Antibody design against a winged helix-turn-helix regulator

The target is a winged helix-turn-helix transcriptional regulator from Chloroflexota, possibly just one domain of it.

Target sequence: MRVISTIQFGKALADETRQKIMALCCCQQLSVSAIAEALGVSQPTISHHLKILKSAGLVRAEREGREVFYTLNQELLAQACCNVAESFAPDHRVSLVE

Starting antibody Fv: VH: EVQLLESGGGLVQPGGSLRLSCAASGFTISNSMMNWVRQAPGKGLEWVSSIIVSTGTTYYADSLKGRFTISRDNSKNTLYLQMNSLRAEDTAVYYCARIRNFAFAIWGQGTLVTVSS VL: QSVLTQPPSASGTPGQRVTISCTGTSSDDGDISAASWYQQLPGTAPKLLIYGARLRPSGVPNRFSGSKSGTSASLAISGLRSEDFADYYCGTLDLSKRRQVFGGGTRLEIK

The predicted pose of the binder on its target:
């Protein structure tokens, strides 16, 4: 799924922990244990938040052996921001720097 | 098995240029943050450059900006470092490394670059 | 040139425990929670021992452990063996500051 609804996007963003997870995952692969350690949060809590982000398409999950690694879907995130602006402020569109 | 293999090192005169290669096997670099780290003889580790392979975004140590260029070729699963205007202080073993979990998780064996008249 | 400070050397006897410190000096070094530790045996490439300040990759013996406190991280080696003679580096990765930094290294001498 390449585009999420404004409601799905809003729900995915509306949590301080999920925003911290997205900030960590912007530029590298991270396991649940590495994210949990970095944020001082339990692994089950991080797994819960990653499931929400993955369902919204905002993170990608890749398996290597027995481990799963997560990265931010920056393209979808940027497009979701632009869709919000287009829906509610069409005269003040957000430009992507590409 | 997961491996990184550097090549292209050698002896070069000051002011010269050299291109290093790092061939990856056992994983695809396209979803990785790839790096060059160097170590001058008898000295510590020094980060040189990084690339987020999926976006092409690059980062360089401040002292090296403008002289070195990191790049990749996804079809060859290979990372490159173009080094121009080389100086004696660039003499080092150059390692290719992959970042995962906030750390340099996989290292190559290194390739020696010697800059000397 | 490093903003991470390590003692230049440490020593211990086989079977005992040694600790190597890594201390940040600025806001750029405040994220010690993501610190990493590397072992470099003579003539070889560095090897990752610890990531995320205290997590151990598969294959690294449990006698290597990491900890963190404030602006400092520590590597502990228990049950010290002669093969642990090596250089040890700490590192931190700060993607928001677009920098990767290593400490100056600690030469561990086993007596």
């Amino acid at each position: 799924m390449r585009v999420i609804s404004t409601i799905q996007f809003g729900k995915a963003l509306a949590d301080e922990t999920r925003q911290k997870i997205m900030a960590l995952c912007c530029c590298q692969q991270l396991s649940v244990s590495a994210i949990a350690e970095a944020l001082g949060v339990s692994q089950p809590t991080i797994s819960h938040h990653l499931k929400i982000l993955k369902s919204a398409g905002l993170v990608r999950a890749e398996r290597e052996g027995r481990e799963v690694f997560y990265t931010l879907n920056q393209e979808l995130l940027a497009q979701a921001c632009c869709n919000v602006a287009e829906s509610f402020a069409p005269d003040h569109r957000v430009s992507l720097v590409e | 098995e997961v491996q990184l293999l550097e090549s292209g090192g050698g002896l070069v005169q000051p002011g010269g240029s050299l291109r290093l290669s790092c061939a990856a096997s056992g994983f695809t670099i396209s979803n990785s943050m790839m790096n060059w780290v160097r170590q001058a003889p008898g000295k510590g580790l020094e980060w040189v450059s990084s690339i987020i392979v999926s976006t092409g975004t690059t980062y360089y140590a401040d002292s090296l900006k403008g002289r070195f260029t990191i790049s990749r070729d996804n079809s060859k699963n290979t990372l490159y470092l173009q080094m121009n205007s080389l100086r004696a202080e660039d003499t080092a073993v150059y390692y290719c490394a992959r970042i995962r979990n906030f750390a340099f998780a996989i290292w190559g064996q290194g390739t020696l670059v010697t800059v000397s008249s | 040139q490093s903003v991470l400070t390590q003692p230049p050397s440490a020593s211990g006897t086989p079977g005992q425990r040694v600790t190597i410190s890594c201390t940040g000096t600025s806001s750029d070094d405040g994220d010690i929670s993501a610190a990493s530790w590397y072992q470099q045996l003579p003539g070889t490439a560095p090897k990752l021992l610890i990531y995320g300040a205290r997590l151990r990759p598969s294959g690294v013996p449990n006698r290597f452990s990491g900890s963190k406190s404030g602006t400092s991280a520590s590597l502990a080696i228990s049950g010290l063996r002669s093969e642990d003679f090596a250089d040890y580096y700490c590192g931190t990765l700060d993607l928001s500051k677009r920098r990767q930094v290593f400490g100056g290294g600690t030469r561990l001498e086993i007596k």

The site spans a loop from Cys27 to Ser31, neighbouring helical residues including Leu24, Ala34, Glu37 and Ala38, and strand residues including Glu62, Glu64 and Phe69. Antibody residues are marked HC (heavy chain) or LC (light chain) and numbered sequentially along each chain; unmarked residues are the target's. All structures and binding effects here come from computer prediction, not laboratory measurement. Each mutant is built from, and compared with, the best design so far.

1. What happens with HC Phe102 to Met and LC Tyr51 to Asn? The phenylalanine packs against Leu24, Gln28, Leu30, Ala34 and Ala38, and the tyrosine against Ala34. Prediction: computed binding goes down. Methionine keeps a backbone hydrogen bond to Gln28 but packs only on Leu30 and Ala38, while asparagine makes no lasting contact. Both rings may help cover this largely nonpolar patch.

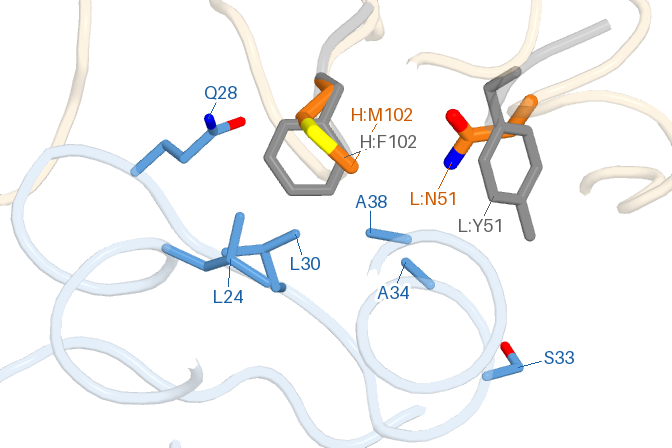
HC Phe102 to Met and LC Tyr51 to Asn near Leu24, Leu30 and Ala34, with old side chains gray, new ones orange and target residues blue. These views use one predicted model apiece and draw its polar contacts as dashes; the text follows the consensus of the predictions, so the two can differ.

2. How do HC Ile99 to Leu and HC Phe102 to Tyr fare? The isoleucine rests on Gln28, and the phenylalanine covers the nonpolar patch. Prediction: the mutant is less likely to bind, by the model. Leucine still meets Gln28, but tyrosine loses Leu24, Ala34 and Ala38, perhaps because its hydroxyl fits poorly there.

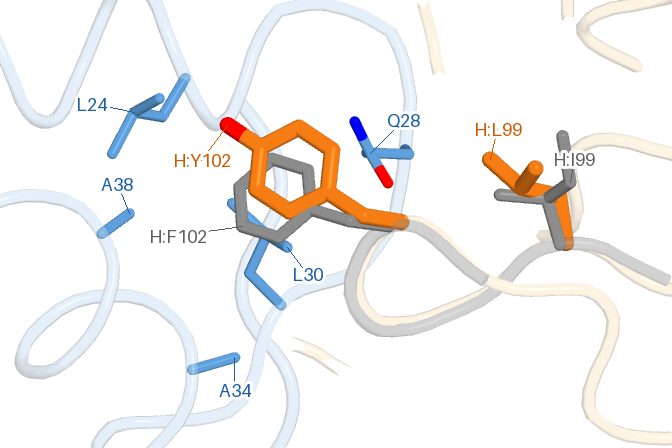
HC Phe102 to Tyr and HC Ile99 to Leu near Leu24, Gln28 and Leu30.

3. What follows from HC Ile52 to Phe and LC Arg54 to Tyr? The isoleucine contacts Cys27, and the arginine forms a salt bridge with Glu37. Prediction: the pair is predicted to weaken binding. Phenylalanine retains Cys27 and tyrosine hydrogen-bonds to Glu37, but LC Leu55 loses its Glu37 contact. A neutral hydroxyl may be a poor replacement for the charge pair.

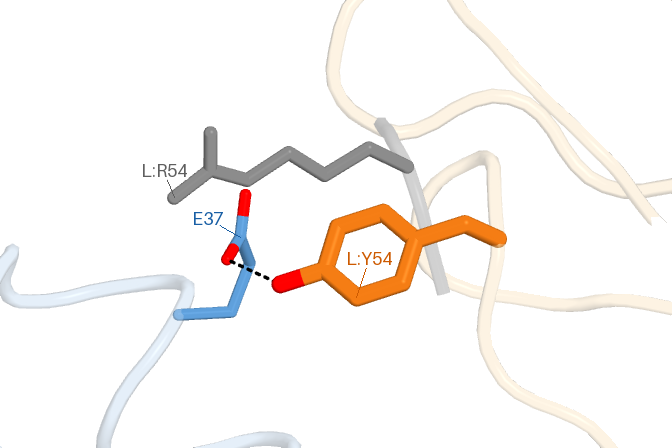
LC Arg54 to Tyr beside Glu37.

4. What do HC Asn31 to Ser and LC Leu93 to Pro do? The asparagine hydrogen-bonds to Glu62, and the leucine grazes Gln28. Prediction: computed binding is about unchanged, so neither substitution is kept. Serine only brushes the target and proline makes no steady contact, suggesting that the Glu62 bond is dispensable.

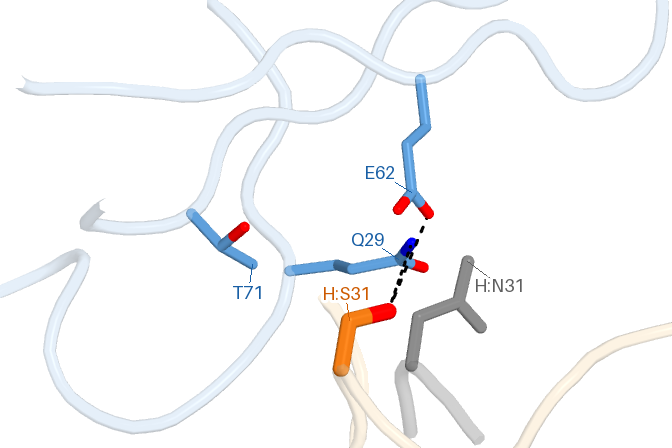
HC Asn31 to Ser near Gln29, Glu62 and Thr71.

5. What about HC Gly26 to Asp and HC Met33 to Asn? The glycine has no regular target contact, and the methionine just reaches Cys27. Prediction: this mutant is predicted to bind better and becomes the best design so far. HC Asn33 hydrogen-bonds to the Cys27 backbone, a plausible source of the gain, though the non-contacting aspartate could also contribute.

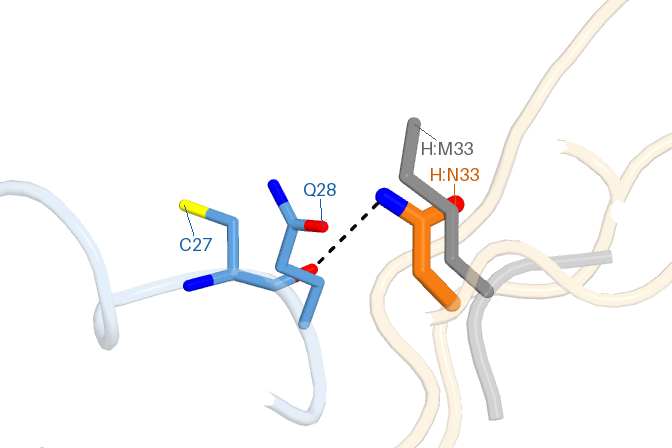
HC Met33 to Asn near Cys27 and Gln28.

6. How does HC Arg98 to Tyr combine with HC Phe102 to Tyr? The arginine hydrogen-bonds to Gln29 and pairs with Glu64; the phenylalanine sits on the nonpolar patch. Prediction: computed binding goes down sharply. HC Tyr98 merely skims Glu64, and HC Tyr102 again misses Leu24 and both alanines. The polar and nonpolar losses probably add up.

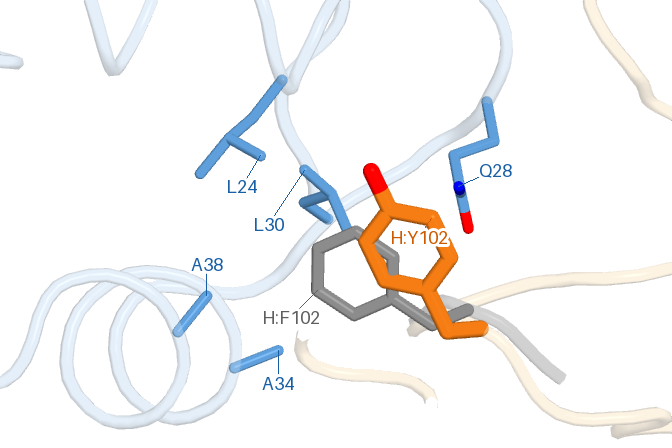
HC Phe102 to Tyr near Leu24, Leu30, Ala34 and Ala38.

7. What results from HC Arg98 to Leu, HC Ile99 to Tyr and HC Arg100 to Leu? Both arginines form salt bridges with Glu64 and contact Gln29, the second also lies against Phe69, and the isoleucine meets Gln28. Prediction: the mutant is predicted to bind worse. HC Tyr99 and HC Leu100 preserve the packing, but HC Leu98 hardly reaches Gln29. Losing both salt bridges is the likely cost.

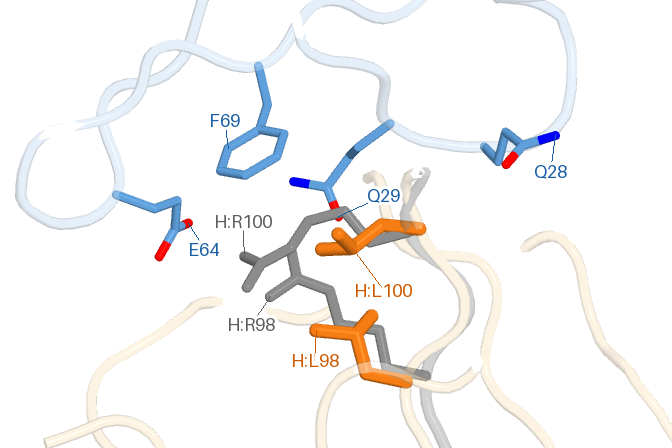
HC Arg100 to Leu and HC Arg98 to Leu near Gln29, Glu64 and Phe69.

8. What comes of HC Phe27 to Tyr, HC Arg100 to Phe and LC Leu55 to His? The original phenylalanine has no steady contact, the arginine touches Gln29, Glu64 and Phe69, and the leucine leans on Glu37. Prediction: binding is much less likely, by the model. HC Phe100 touches the same three residues without a salt bridge, histidine only grazes Glu37, and tyrosine adds no contact. Packing seems unable to replace the charge.

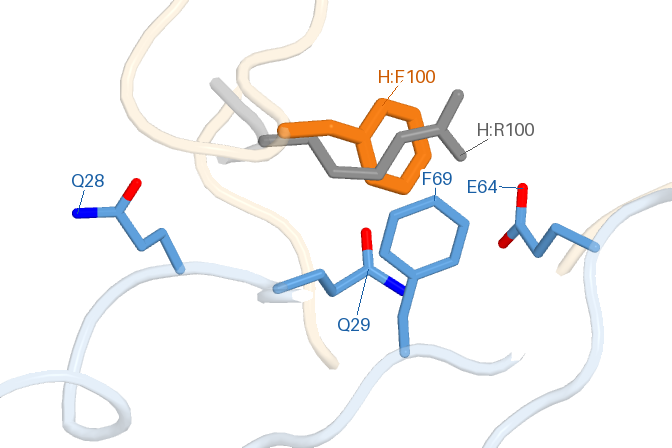
HC Arg100 to Phe near Gln29, Glu64 and Phe69.

9. How do HC Ile52 to Trp and HC Phe102 to Tyr perform? The old residues contact Cys27 and the nonpolar patch, respectively. Prediction: computed binding falls. Tryptophan keeps Cys27, tyrosine sheds the same contacts as before, and HC Arg98 and HC Ile99 release Gln29 and Gln28. The recurring loss of packing casts suspicion on tyrosine, although it is never tested alone.

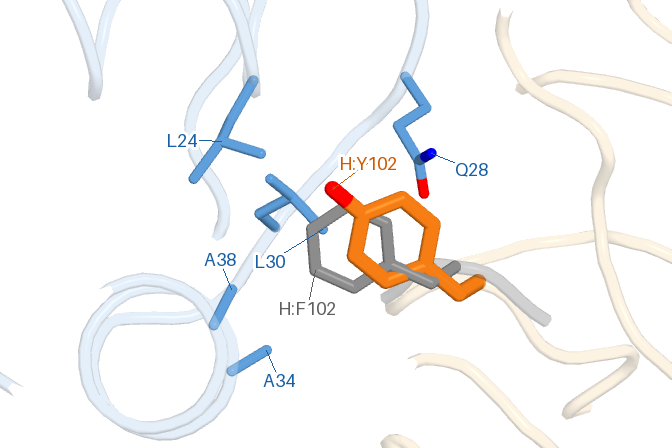
HC Phe102 to Tyr near Leu24, Gln28 and Leu30.

10. What is the effect of LC Gly52 to Ile and LC Gln100 to Glu? The glycine scarcely meets Glu37, and the glutamine has no stable contact. Prediction: the pair is predicted to strengthen binding, and both are carried forward. Isoleucine packs on Ala34 and Glu37, probably filling space that glycine leaves empty. The glutamate makes no steady contact here, so its share is unclear.

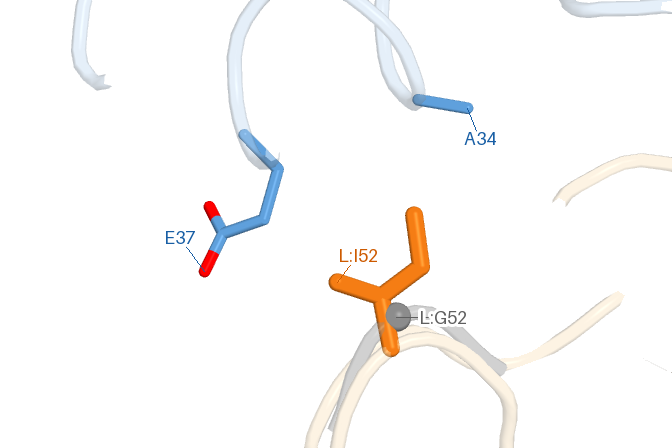
LC Gly52 to Ile beside Ala34 and Glu37.

11. What happens with HC Asn31 to Arg, HC Arg98 to Asn and HC Asn101 to Ile? HC Asn31 now only skims the target, and the arginine engages Gln29 and Glu64. HC Asn101 pairs backbones with Gln29, hydrogen-bonds to the backbone and side chain of Ser31, and touches Ala34. Prediction: the mutant is predicted to bind far worse. No reliable binding arrangement emerges. Isoleucine's side chain cannot hydrogen-bond, which may matter, but the other substitutions could share responsibility.

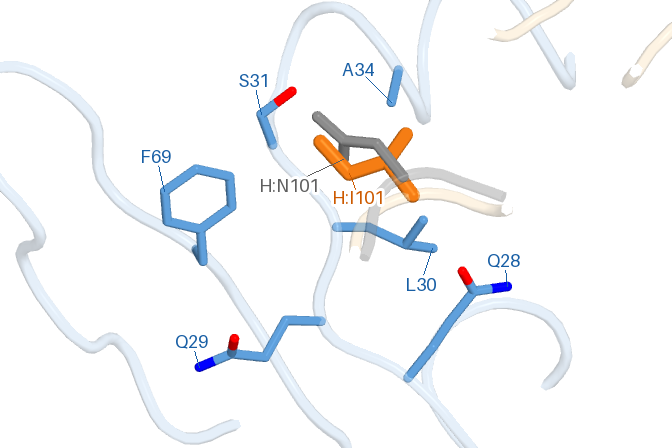
HC Asn101 to Ile, laid onto the earlier design's pose, near Gln29, Ser31 and Ala34.

12. What do HC Ile52 to Leu and HC Ile99 to Lys bring? These isoleucines contact Cys27 and Gln28, respectively. Prediction: computed binding stays about level, and neither is adopted. Leucine holds Cys27, while lysine barely reaches the loop. New hydrogen bonds from HC Asn31 and HC Arg100 to Gln29 may offset contacts lost by HC Arg98 and HC Phe102.

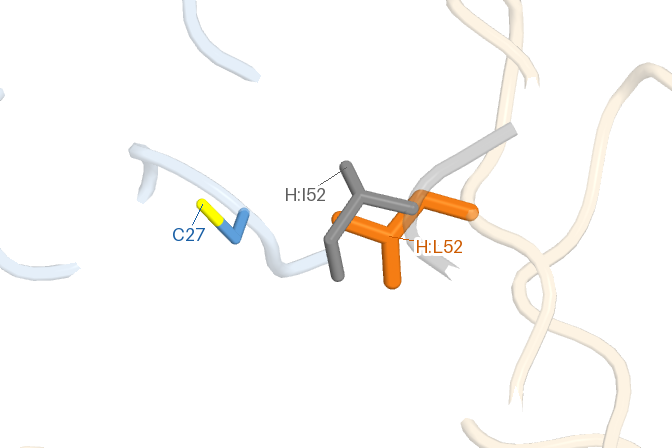
HC Ile52 to Leu beside Cys27.

13. What about HC Ile99 to Lys, HC Arg100 to Phe and LC Leu93 to Phe? The isoleucine rests on Gln28, the arginine spans Gln29, Glu64 and Phe69, and the leucine makes no regular contact. Prediction: the trio is predicted to weaken binding greatly. Lysine hydrogen-bonds to Gln28 and LC Phe93 reaches Cys27, but HC Phe100 keeps only Phe69. The antibody shifts, breaking backbone bonds from HC Asn101 and HC Phe102. As in mutant 8, replacing the arginine is a likely cause.

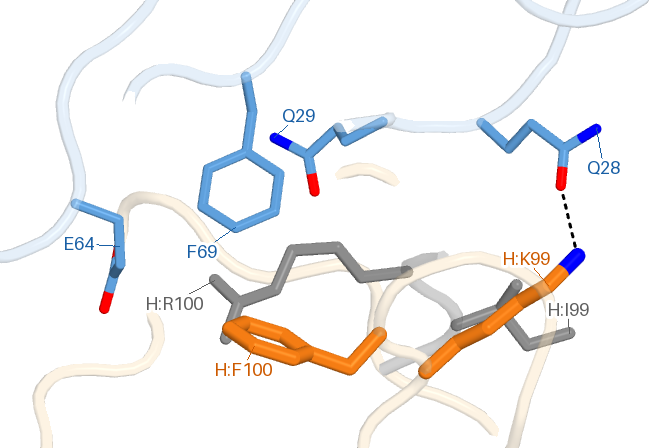
HC Arg100 to Phe and HC Ile99 to Lys near Gln28, Glu64 and Phe69.

14. How do HC Asn31 to Met and HC Asn101 to Lys fare? The first asparagine lightly touches the target; the second bonds to Gln29 and Ser31. Prediction: computed binding drops steeply, and the antibody cannot be placed with confidence. Lysine may be too long to reproduce asparagine's close hydrogen bonds, though methionine's effect is not separated.

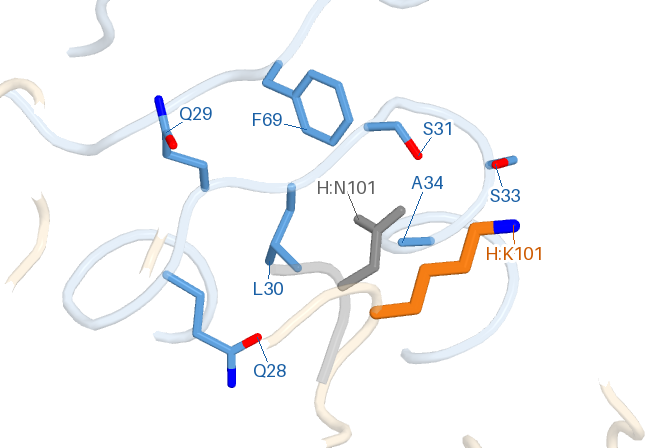
HC Asn101 to Lys near Gln29, Ser31 and Ala34.

15. What follows from HC Ser54 to Val and HC Arg100 to Asn? The serine lacks steady contacts, while the arginine touches Gln29, Glu64 and Phe69. Prediction: the mutant is less likely to bind, by the model. Valine grazes Arg60, and asparagine retains Gln29 and Phe69 but loses Glu64. A few new contacts elsewhere apparently cannot repay the missing salt bridge.

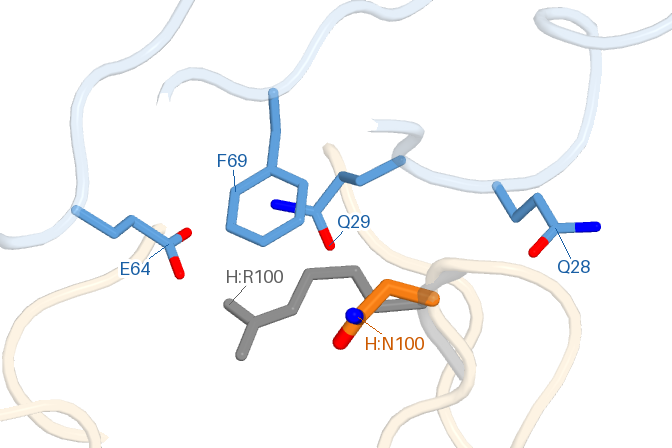
HC Arg100 to Asn near Gln29, Glu64 and Phe69.

16. What results from HC Ile52 to Leu, LC Ala35 to Met and LC Leu93 to Phe? Of the old residues, only the isoleucine has a steady contact, with Cys27. Prediction: computed binding goes up, and all three are kept. HC Leu52 and LC Phe93 both pack on Cys27, while methionine makes no lasting contact. Gln29 gains hydrogen bonds from HC Asn31, HC Asn33 and HC Arg100 but loses that from HC Arg98. A closer fit around the loop may explain the gain.

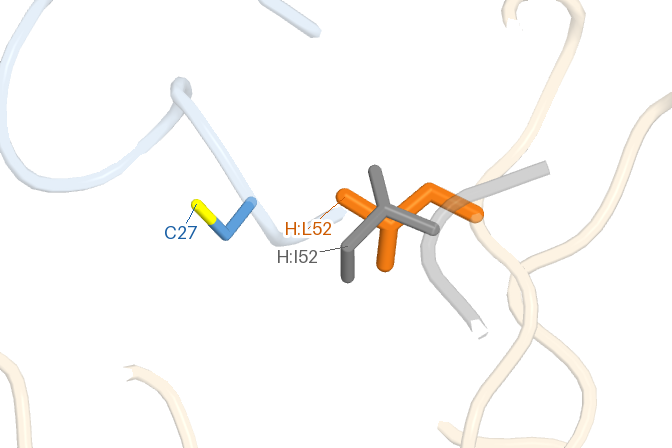
HC Ile52 to Leu against Cys27.

17. What do HC Asn101 to Ile and LC Arg98 to Leu do? The asparagine bonds to Gln29 and Ser31, and the arginine lies against Cys27. Prediction: the mutant is predicted to bind much worse, with no trustworthy placement. Every mutant replacing HC Asn101 behaves this way despite differing companion substitutions, suggesting that it anchors the interface.

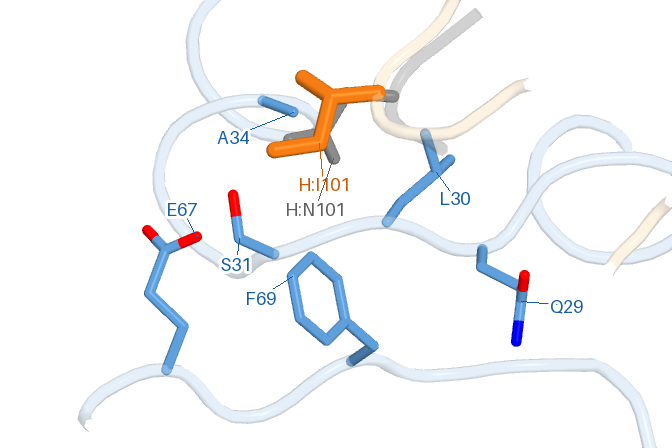
HC Asn101 to Ile near Gln29, Ser31 and Ala34.

The best design overall is mutant 16, which also carries the substitutions of mutants 5 and 10. It is predicted to bind far better than the start, with a confidently modelled interface.

Final sequence: VH: EVQLLESGGGLVQPGGSLRLSCAASDFTISNSNMNWVRQAPGKGLEWVSSILVSTGTTYYADSLKGRFTISRDNSKNTLYLQMNSLRAEDTAVYYCARIRNFAFAIWGQGTLVTVSS VL: QSVLTQPPSASGTPGQRVTISCTGTSSDDGDISAMSWYQQLPGTAPKLLIYIARLRPSGVPNRFSGSKSGTSASLAISGLRSEDFADYYCGTFDLSKRREVFGGGTRLEIK

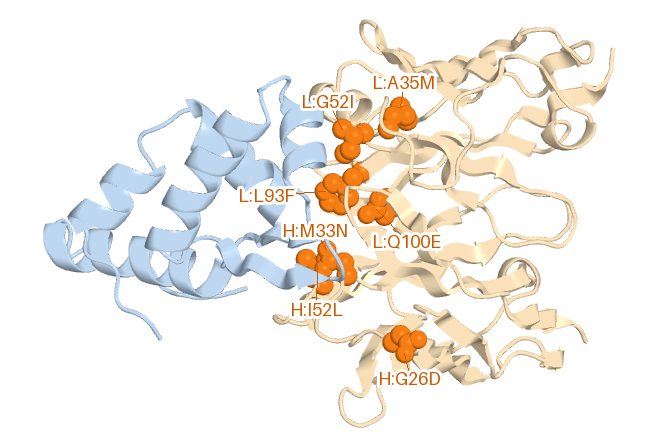
The final complex, with the target pale blue, the antibody pale orange and side chains that differ from the start as orange spheres.

For this target, the predictions favor an interface centred on the third HC binding loop: asparagine at HC 101 to hydrogen-bond with Gln29 and Ser31, phenylalanine at HC 102 against Leu24 and Leu30, and arginines at HC 98 and HC 100 facing Glu64. Around this core, they favor arginine at LC 54 for Glu37, isoleucine at LC 52 over Ala34, asparagine at HC 33 for the loop backbone, and leucine at HC 52 with phenylalanine at LC 93 around Cys27.

They argue against replacing HC Asn101, neutralizing the arginines that face glutamates, putting tyrosine or methionine at HC 102, or placing large aromatics at HC 52. Since every mutant combines substitutions, each individual preference remains an inference.